A lone tryptophan, set in a loop, is the most distinctive residue of this site on the target, a HEPN domain-containing protein. The rest of the site spans helices and loops that mix charged, polar and hydrophobic side chains. The binder is a helical minibinder of 87 residues. Nothing here is measured: every structure and every effect on binding is a prediction.

Target sequence: MKHEPESEARRWLLQAKHDLDDANFSSEGERFNLACFLSQQAAEKALKAYLMANKKEPWGHSVAELCEMASLKDSDFRNIKKRAATLDIYYIPTRYPNGLPGGIPSEAYLKEDAQRALSICNEVIDLVEKKIGIVKI

Starting binder sequence: MTEEEKEEFRERLRELIEFYEELLSADKEEYLKIMREQLEKGKDPEIREEMEELIEEVEHSDDEIVFIRLVDLMARYFMAEFFRKMR

Backbone model:
């Protein structure tokens, strides 16, 4: 038996918020590449939660794509799409050295990168929570 | 990482962020224009063929899903270009 859309949305939003907590923890520990990656992951999951709550079947890993899909339902997601979509930039190169001119991801990302990613992620999660209600927390 | 490598990475990352922001502010017609310009510059034949096919679909379709797929393909294309230049 499949879960109800609202129940699934709640699970995905809860995991998104845990990913955000992990991103903050990583940033405090000066693991900025991981903080950026987890911020992208958290935003992805939050947008999936929104789409599930609106009876859409989300797919993929792109915040840009998910945010565009969300904007078809609610234009407020169009307003944040520009900034939110840039989180996708952190999906691959934060984890693998072959995307860098040299060195390793753990040494390439800075505190300001993590701060930017966290700020954007918070905006996405806040908007999603607003649109699907407090009961899902 | 050497200081030169750090500066190259920072510059490329900033350029990628700015390009994504510009691209994602565009409407459908501007997306198609930008995609055609990048297609003429394109260096990866595997992605080039996919881009040409999707552009054709977008031009002949009213389906919002086709447009969303174009956005996804662009993101993958520019990410692939970013990594290729960094290798």
């Amino acid at each position: 038996m499949k879960h109800e859309p609202e129940s699934e949305a709640r699970r995905w939003l809860l995991q998104a918020k845990h990913d955000l907590d992990d991103a903050n923890f990583s940033s405090e520990g000066e693991r900025f590449n991981l903080a950026c990656f987890l911020s992208q992951q958290a935003a992805e999951k939050a947008l999936k939660a929104y789409l599930m709550a609106n009876k859409k079947e989300p797919w993929g890993h792109s915040v840009a794509e998910l945010c565009e899909m969300a904007s078809l339902k609610d234009s407020d997601f169009r307003n944040i799409k520009k900034r939110a979509a840039t989180l996708d930039i952190y999906y691959i190169p934060t984890r693998y050295p072959n995307g860098l001119p040299g060195g390793i991801p753990s040494e390439a990302y800075l505190k300001e990168d993590a701060q930017r990613a966290l700020s954007i992620c918070n905006e996405v999660i806040d908007l999603v929570e607003k649109k699907i209600g407090i009961v899902k927390i | 990482m050497t200081e030169e490598e750090k500066e190259e990475f920072r510059e490329r990352l900033r350029e990628l962020i700015e390009f994504y922001e510009e691209l994602l502010s565009a409407d459908k017609e501007e997306y198609l224009k930008i995609m055609r310009e990048q297609l003429e510059k394109g260096k990866d034949p595997e992605i080039r063929e996919e881009m040409e096919e999707l552009i054709e679909e977008v031009e002949h379709s009213d389906d919002e899903i086709v447009f969303i797929r174009l956005v996804d393909l662009m993101a993958r294309y520019f990410m692939a270009e970013f990594f290729r230049k960094m290798r």

The starting design, which has no reliable modelled position on the target, serves as the first lead. Each mutant is made from the current lead, and all substitutions are in the binder.

Mutant 1 combines F19→L, I47→L and R76→E, and is predicted to associate with the target more readily than the starting design. A defined complex appears, in which E76 on binder helix 4 rests against target I92 and forms a salt bridge with target R95. Binder L19 in helix 1 and L47 in helix 3 make no lasting contact with the target, though they could affect how the helices pack together. The gain cannot be assigned to any one substitution, and all three carry forward.

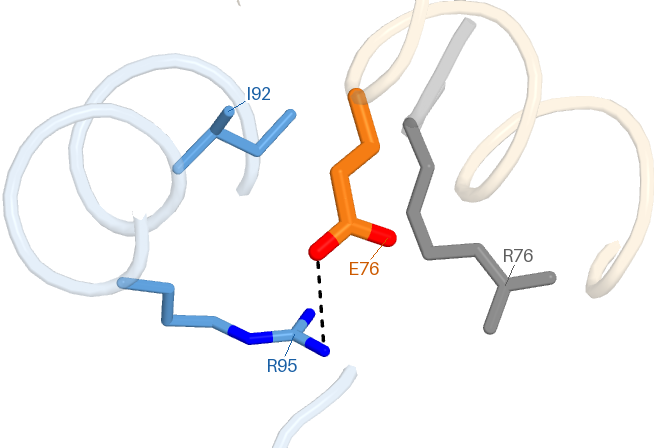
R76→E beside target I92 and R95, with the old binder laid onto the new pose, the old side chain gray, the new one orange and target residues blue. In every panel, a dashed line is a polar contact in that particular model; the description keeps to bonds found in a majority of the models.

Mutant 2, L13→N, looks like a far worse binder than the current lead in the prediction. L13 on binder helix 1 lies against target Y109, and with asparagine there the binder has no dependable placement. Trading a hydrophobic partner of that ring for a polar amide probably removes support that this particular lead needs. The lead is unchanged.

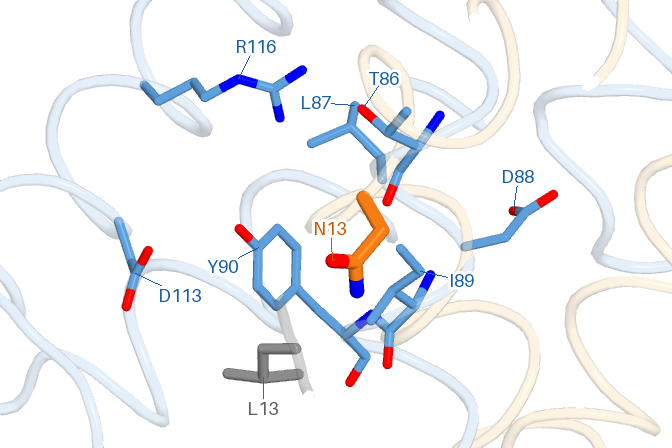
L13→N laid onto the earlier pose, with target T86, D88, I89, Y90, D113 and R116.

Mutant 3 carries L13→N, R14→K and S25→D, and its modelled interface is much less stable. In the lead, binder L13 meets target Y109, binder R14 grazes target L110, and binder S25 hydrogen-bonds to target K82. No convincing complex remains. Since L13→N already does this alone, the other helix 1 substitutions show only that they fail to rescue it. None is kept.

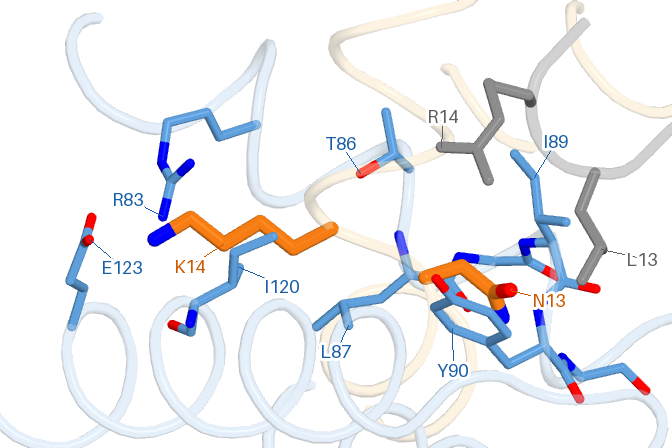
L13→N and R14→K laid onto the earlier pose, near target R83, T86, I89, Y90, I120 and E123.

Mutant 4, with L13→G, I17→N and A75→L, is predicted to be a far weaker binder. It strips away the side chains through which binder L13 and I17 cover target Y109 and I89, and enlarges binder A75, which only brushes target I92. The docking becomes uncertain. Lost hydrophobic contact is a likely contributor, and glycine may also loosen helix 1, but the effects are not separated. The lead stays.

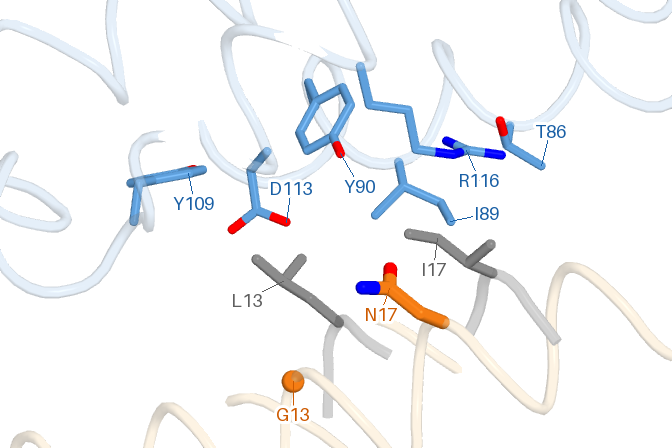
I17→N and L13→G laid onto the earlier pose, with target T86, I89, Y90, Y109, D113 and R116.

Mutant 5 combines L13→N, D72→N and A80→S, and is predicted to enhance affinity over the current lead. On helix 4, binder D72 hydrogen-bonds to target S62 but sits near the acidic target residues E65 and D88. Asparagine keeps that bond without the negative charge. Binder S80 retains alanine's contact with target Y96 and adds a backbone hydrogen bond to it, while binder N13 only skims target I89 and Y109.

Because L13→N is damaging alone, one or both helix 4 substitutions appear to compensate, plausibly by relieving charge repulsion or through the added hydrogen bond. The cost of a substitution can thus depend on the rest of the interface. All three enter the lead.

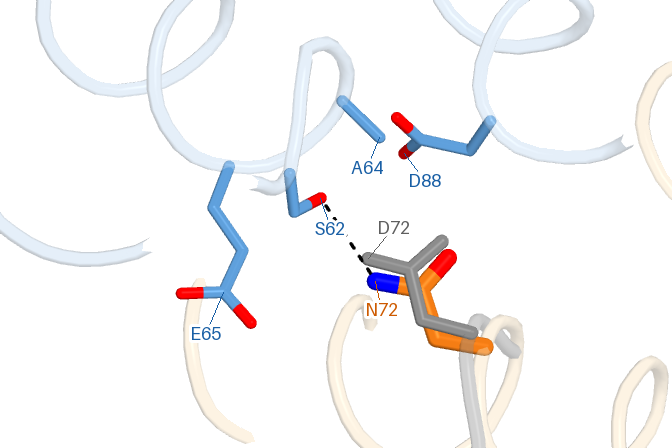
D72→N among target S62, A64, E65 and D88.

Mutant 6 is R10→M, and the model suggests that it leaves affinity far lower than before. R10 on binder helix 1 hydrogen-bonds to the backbone of target E107 and A108 and lies against target A108 and L110. Methionine is long and flexible but cannot donate those bonds, which probably explains why the binder no longer finds a clear position. The lead keeps its arginine.

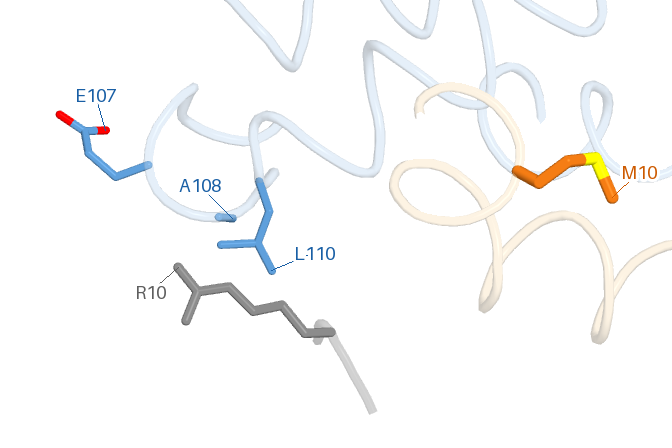
R10→M laid onto the earlier pose, beside target E107, A108 and L110.

Mutant 7 carries L24→I, R69→N and E76→Y, and is expected to associate much less readily than the current lead. Binder L24 has only glancing contact with target K82 and A85, as does binder R69 with target W59 and E65. Binder E76 is more involved, pairing with target R95 and meeting target Y96 through packing and a backbone hydrogen bond. The mutant cannot be placed reliably. Tyrosine's bulk may fit this target loop poorly, but either of the other substitutions could be responsible. All are dropped.

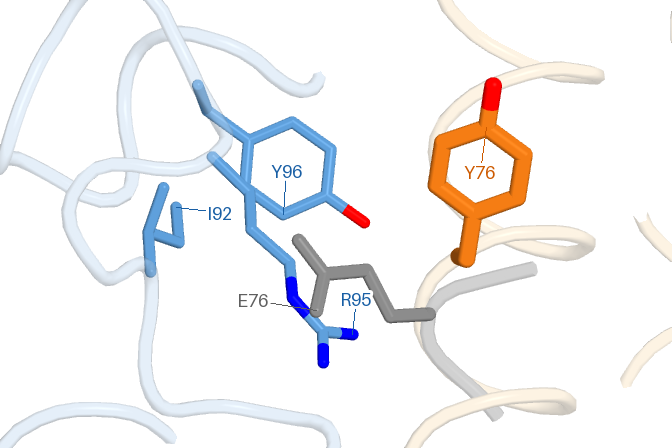
E76→Y beside target I92, R95 and Y96.

Mutant 8, with E21→K, E64→D and I68→L, looks like a much poorer binder when modelled. In the lead, binder E21 leans on target K82 and forms a salt bridge with target R116, so lysine would bring a positive charge into a basic patch. Binder E64 lies against the like-charged target E68, and binder I68 fits against target A64, E65 and E68. The charge reversal is the most obvious suspect for the loss of a defined complex, although it is not isolated. The lead stands.

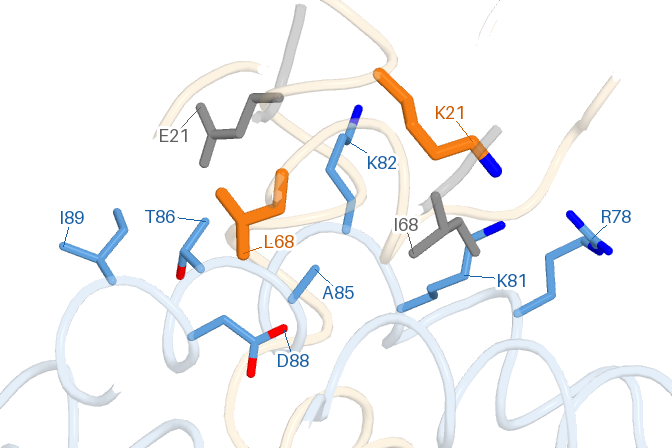
I68→L and E21→K laid onto the earlier pose, with target R78, K81, K82, A85, T86, D88 and I89.

Mutant 9 is R10→V, after which the predicted interface is far less stable. Valine is short, is less suited to a helix, and cannot replace arginine's hydrogen bonds to the backbone of target E107 and A108. The binder again has no settled position. The same result from two differently shaped hydrophobic residues suggests that arginine's polar tip is what matters, and binder R10 stays.

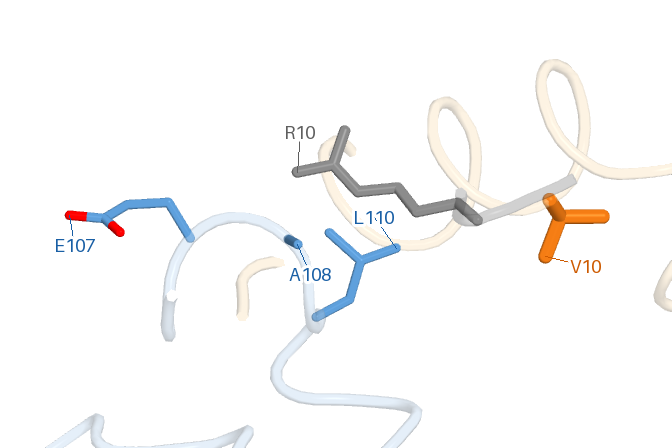
R10→V laid onto the earlier pose, beside target E107, A108 and L110.

Mutant 10, N13→D, leaves a far weaker binder by prediction. Binder N13 makes only light contact with target I89 and Y109, yet an aspartate of nearly the same size leaves no trustworthy complex. A full negative charge is probably costly beside these hydrophobic side chains and the nearby target D113. The lead retains asparagine.

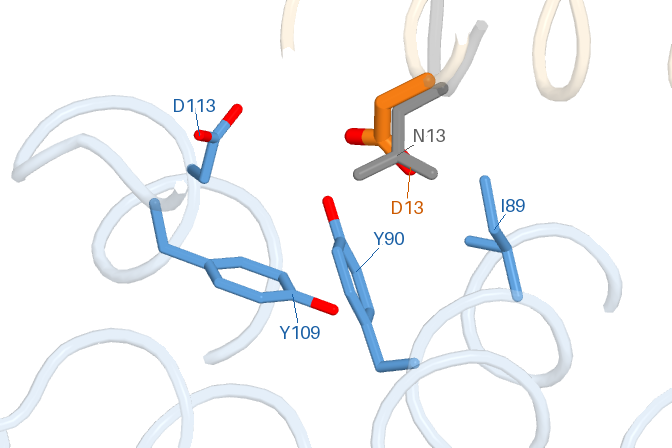
N13→D near target I89, Y90, Y109 and D113.

Mutant 11, I65→F, is predicted to raise affinity relative to the current lead. I65 on binder helix 4 contacts target E65 and E68. Phenylalanine keeps those contacts and also reaches target M69 and the site's tryptophan, W59. The larger ring seems to cover hydrophobic surface that isoleucine cannot reach. Elsewhere, binder E76 loses its backbone hydrogen bond to target Y96, which does not cancel the gain. This mutant becomes the lead.

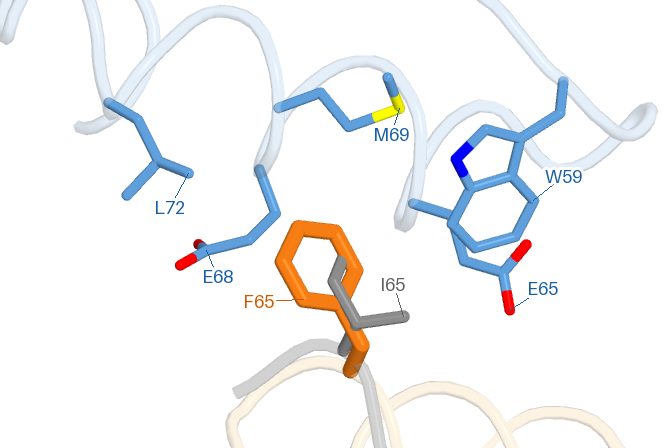
I65→F among target W59, E65, E68, M69 and L72.

Mutant 12 pairs L70→A with R87→Q, and the model suggests higher affinity than before. Binder position 70, in helix 4, has no persistent target contact with either side chain. The binder's terminal residue, 87, just brushes target N98 both before and after. The contacts do not explain the gain, and both substitutions carry forward.

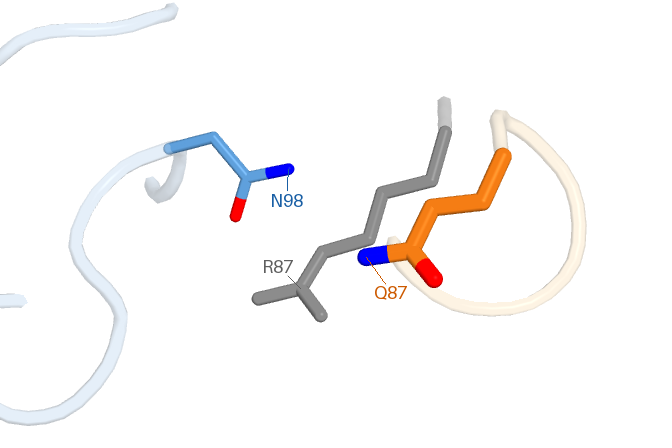
R87→Q beside target N98.

Mutant 13 pairs K6→I with E76→K, and is predicted to associate about as readily as the current lead. On helix 1, binder K6 lies against target E107 and A108, whereas isoleucine meets only the latter. Binder position 76 gives up its salt bridge with target R95 and rests on target I92 instead. That a charge reversal passes without net cost suggests the salt bridge is dispensable in this lead. Neither substitution is adopted.

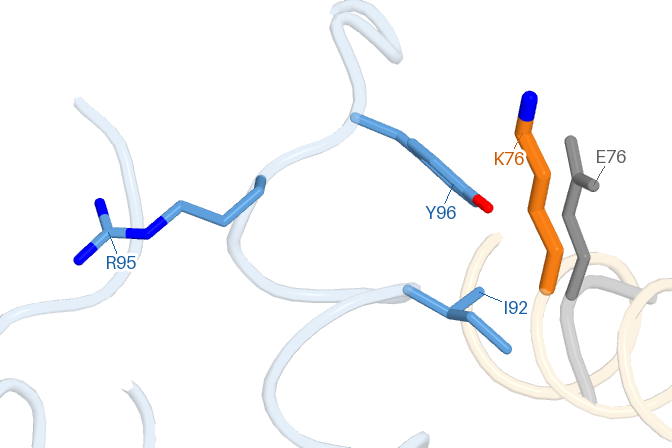
E76→K beside target I92, R95 and Y96.

Mutant 14, V71→I, looks like a better binder than the current lead in the model. Neither side chain at this helix 4 position stays in contact with the target. Elsewhere, binder Y20 gains contact with target D88, and the contact of binder F65 with target W59, apparently variable between models, is picked up again. A little more bulk within the binder may adjust how its helices meet the target. The substitution joins the lead.

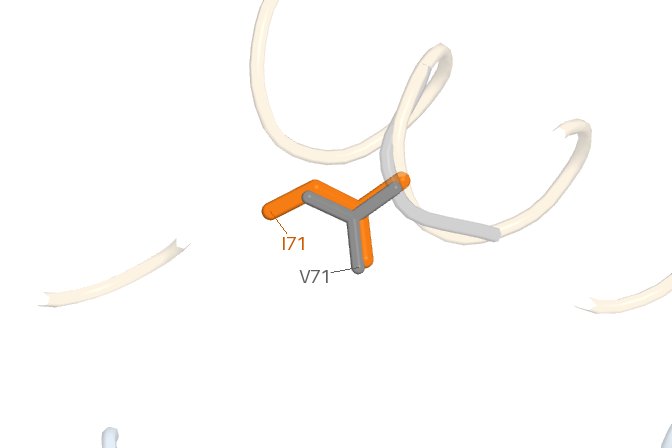
V71→I, with no target residue close enough to be drawn.

Mutant 15 carries F65→I and N72→S, and its computed interface is less stable. Isoleucine at binder position 65 keeps target E65 and E68 but loses target W59, M69 and L72. Serine at binder position 72 only grazes target S62, where asparagine forms a hydrogen bond. Both side chains seem too short for these partners, although their shares of the loss are unknown. The lead is unchanged.

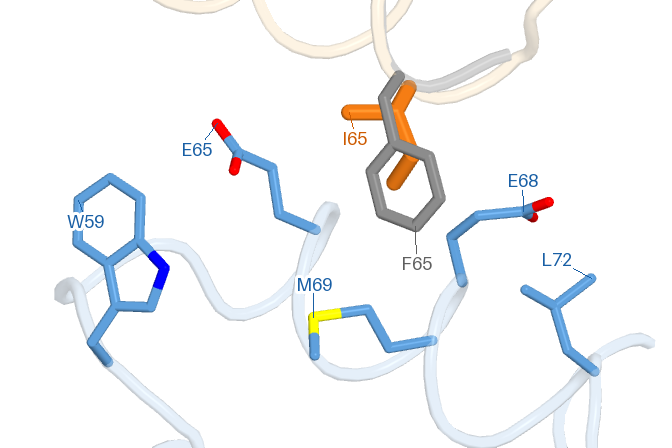
F65→I among target W59, E65, E68, M69 and L72.

Mutant 16, M35→L, is expected to leave a weaker binder. This position in binder helix 2 has no sustained contact with the target before or after, so the interface offers no explanation. An effect on the binder's own packing is possible. Methionine stays.

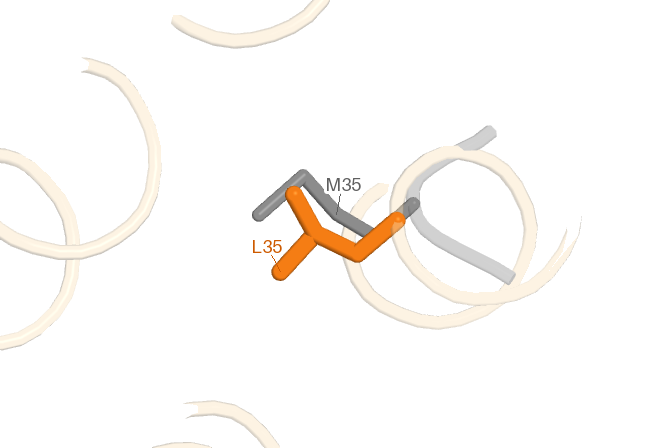
M35→L, with no target residue near enough to be shown.

Mutant 17, K6→I alone, is predicted to roughly preserve the current lead's affinity. Isoleucine lies against target E107 and A108 as lysine does, which suggests that the positive charge adds little here. Binder D44 gains a hydrogen bond to target Y96 and binder S80 settles against that same tyrosine, without a net benefit. The substitution is not kept.

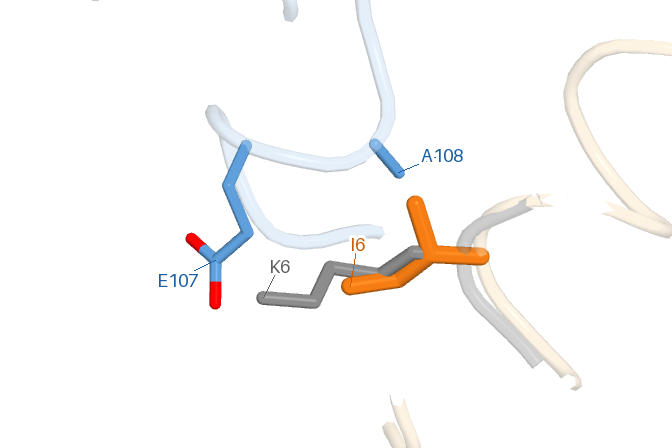
K6→I beside target E107 and A108.

The best design overall is mutant 14, which is predicted to bind far better than the start and has a confidently modelled interface. It carries L13→N, F19→L, I47→L, I65→F, L70→A, V71→I, D72→N, R76→E, A80→S and R87→Q.

Final binder sequence: MTEEEKEEFRERNRELIELYEELLSADKEEYLKIMREQLEKGKDPELREEMEELIEEVEHSDDEFVFIRAINLMAEYFMSEFFRKMQ

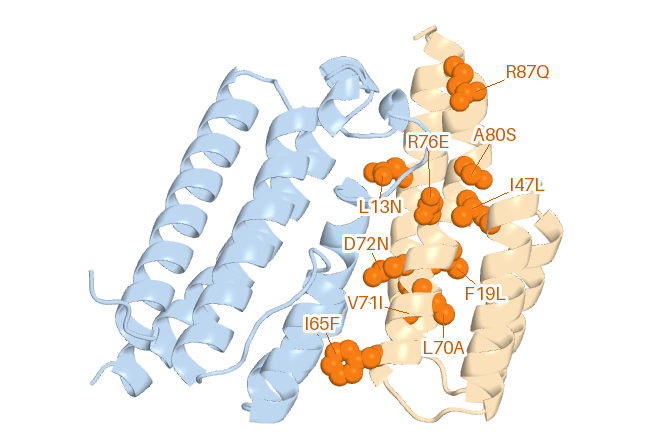
The whole final complex, with the target pale blue, the binder pale orange and the side chains that differ from the start as orange spheres.

The predictions favor a binder that meets this target mainly with helices 1 and 4. On helix 1, the clearest preference is arginine at position 10, donating hydrogen bonds to the backbone of target E107 and A108. Binder F9 covers target I104, A108 and Y109, while binder L16, I17 and Y20 gather around target I89. Binder E21 and S25 supply acidic and polar partners for target R116 and K82. These latter roles rest on modelled contacts rather than on isolated substitutions.

On helix 4, the predictions favor phenylalanine at position 65, large enough to reach target W59 and M69. At binder position 72 they point to a neutral side chain such as asparagine, which reaches target S62 without bringing charge near target E65 and D88. Binder I68 and F83 extend the hydrophobic contact, and isoleucine at 71 and methionine at 35 are preferred despite making no steady contact with the target. Binder position 6 tolerates isoleucine, and position 76 appears to accept either glutamate or lysine.

The predictions disfavor hydrophobic replacements for binder R10, aspartate at binder position 13, and asparagine there without the accompanying helix 4 substitutions. With less certainty, since the evidence comes from combined substitutions, they also disfavor a polar residue at binder position 17, a positive charge at 21, and an acidic or shortened side chain at 72.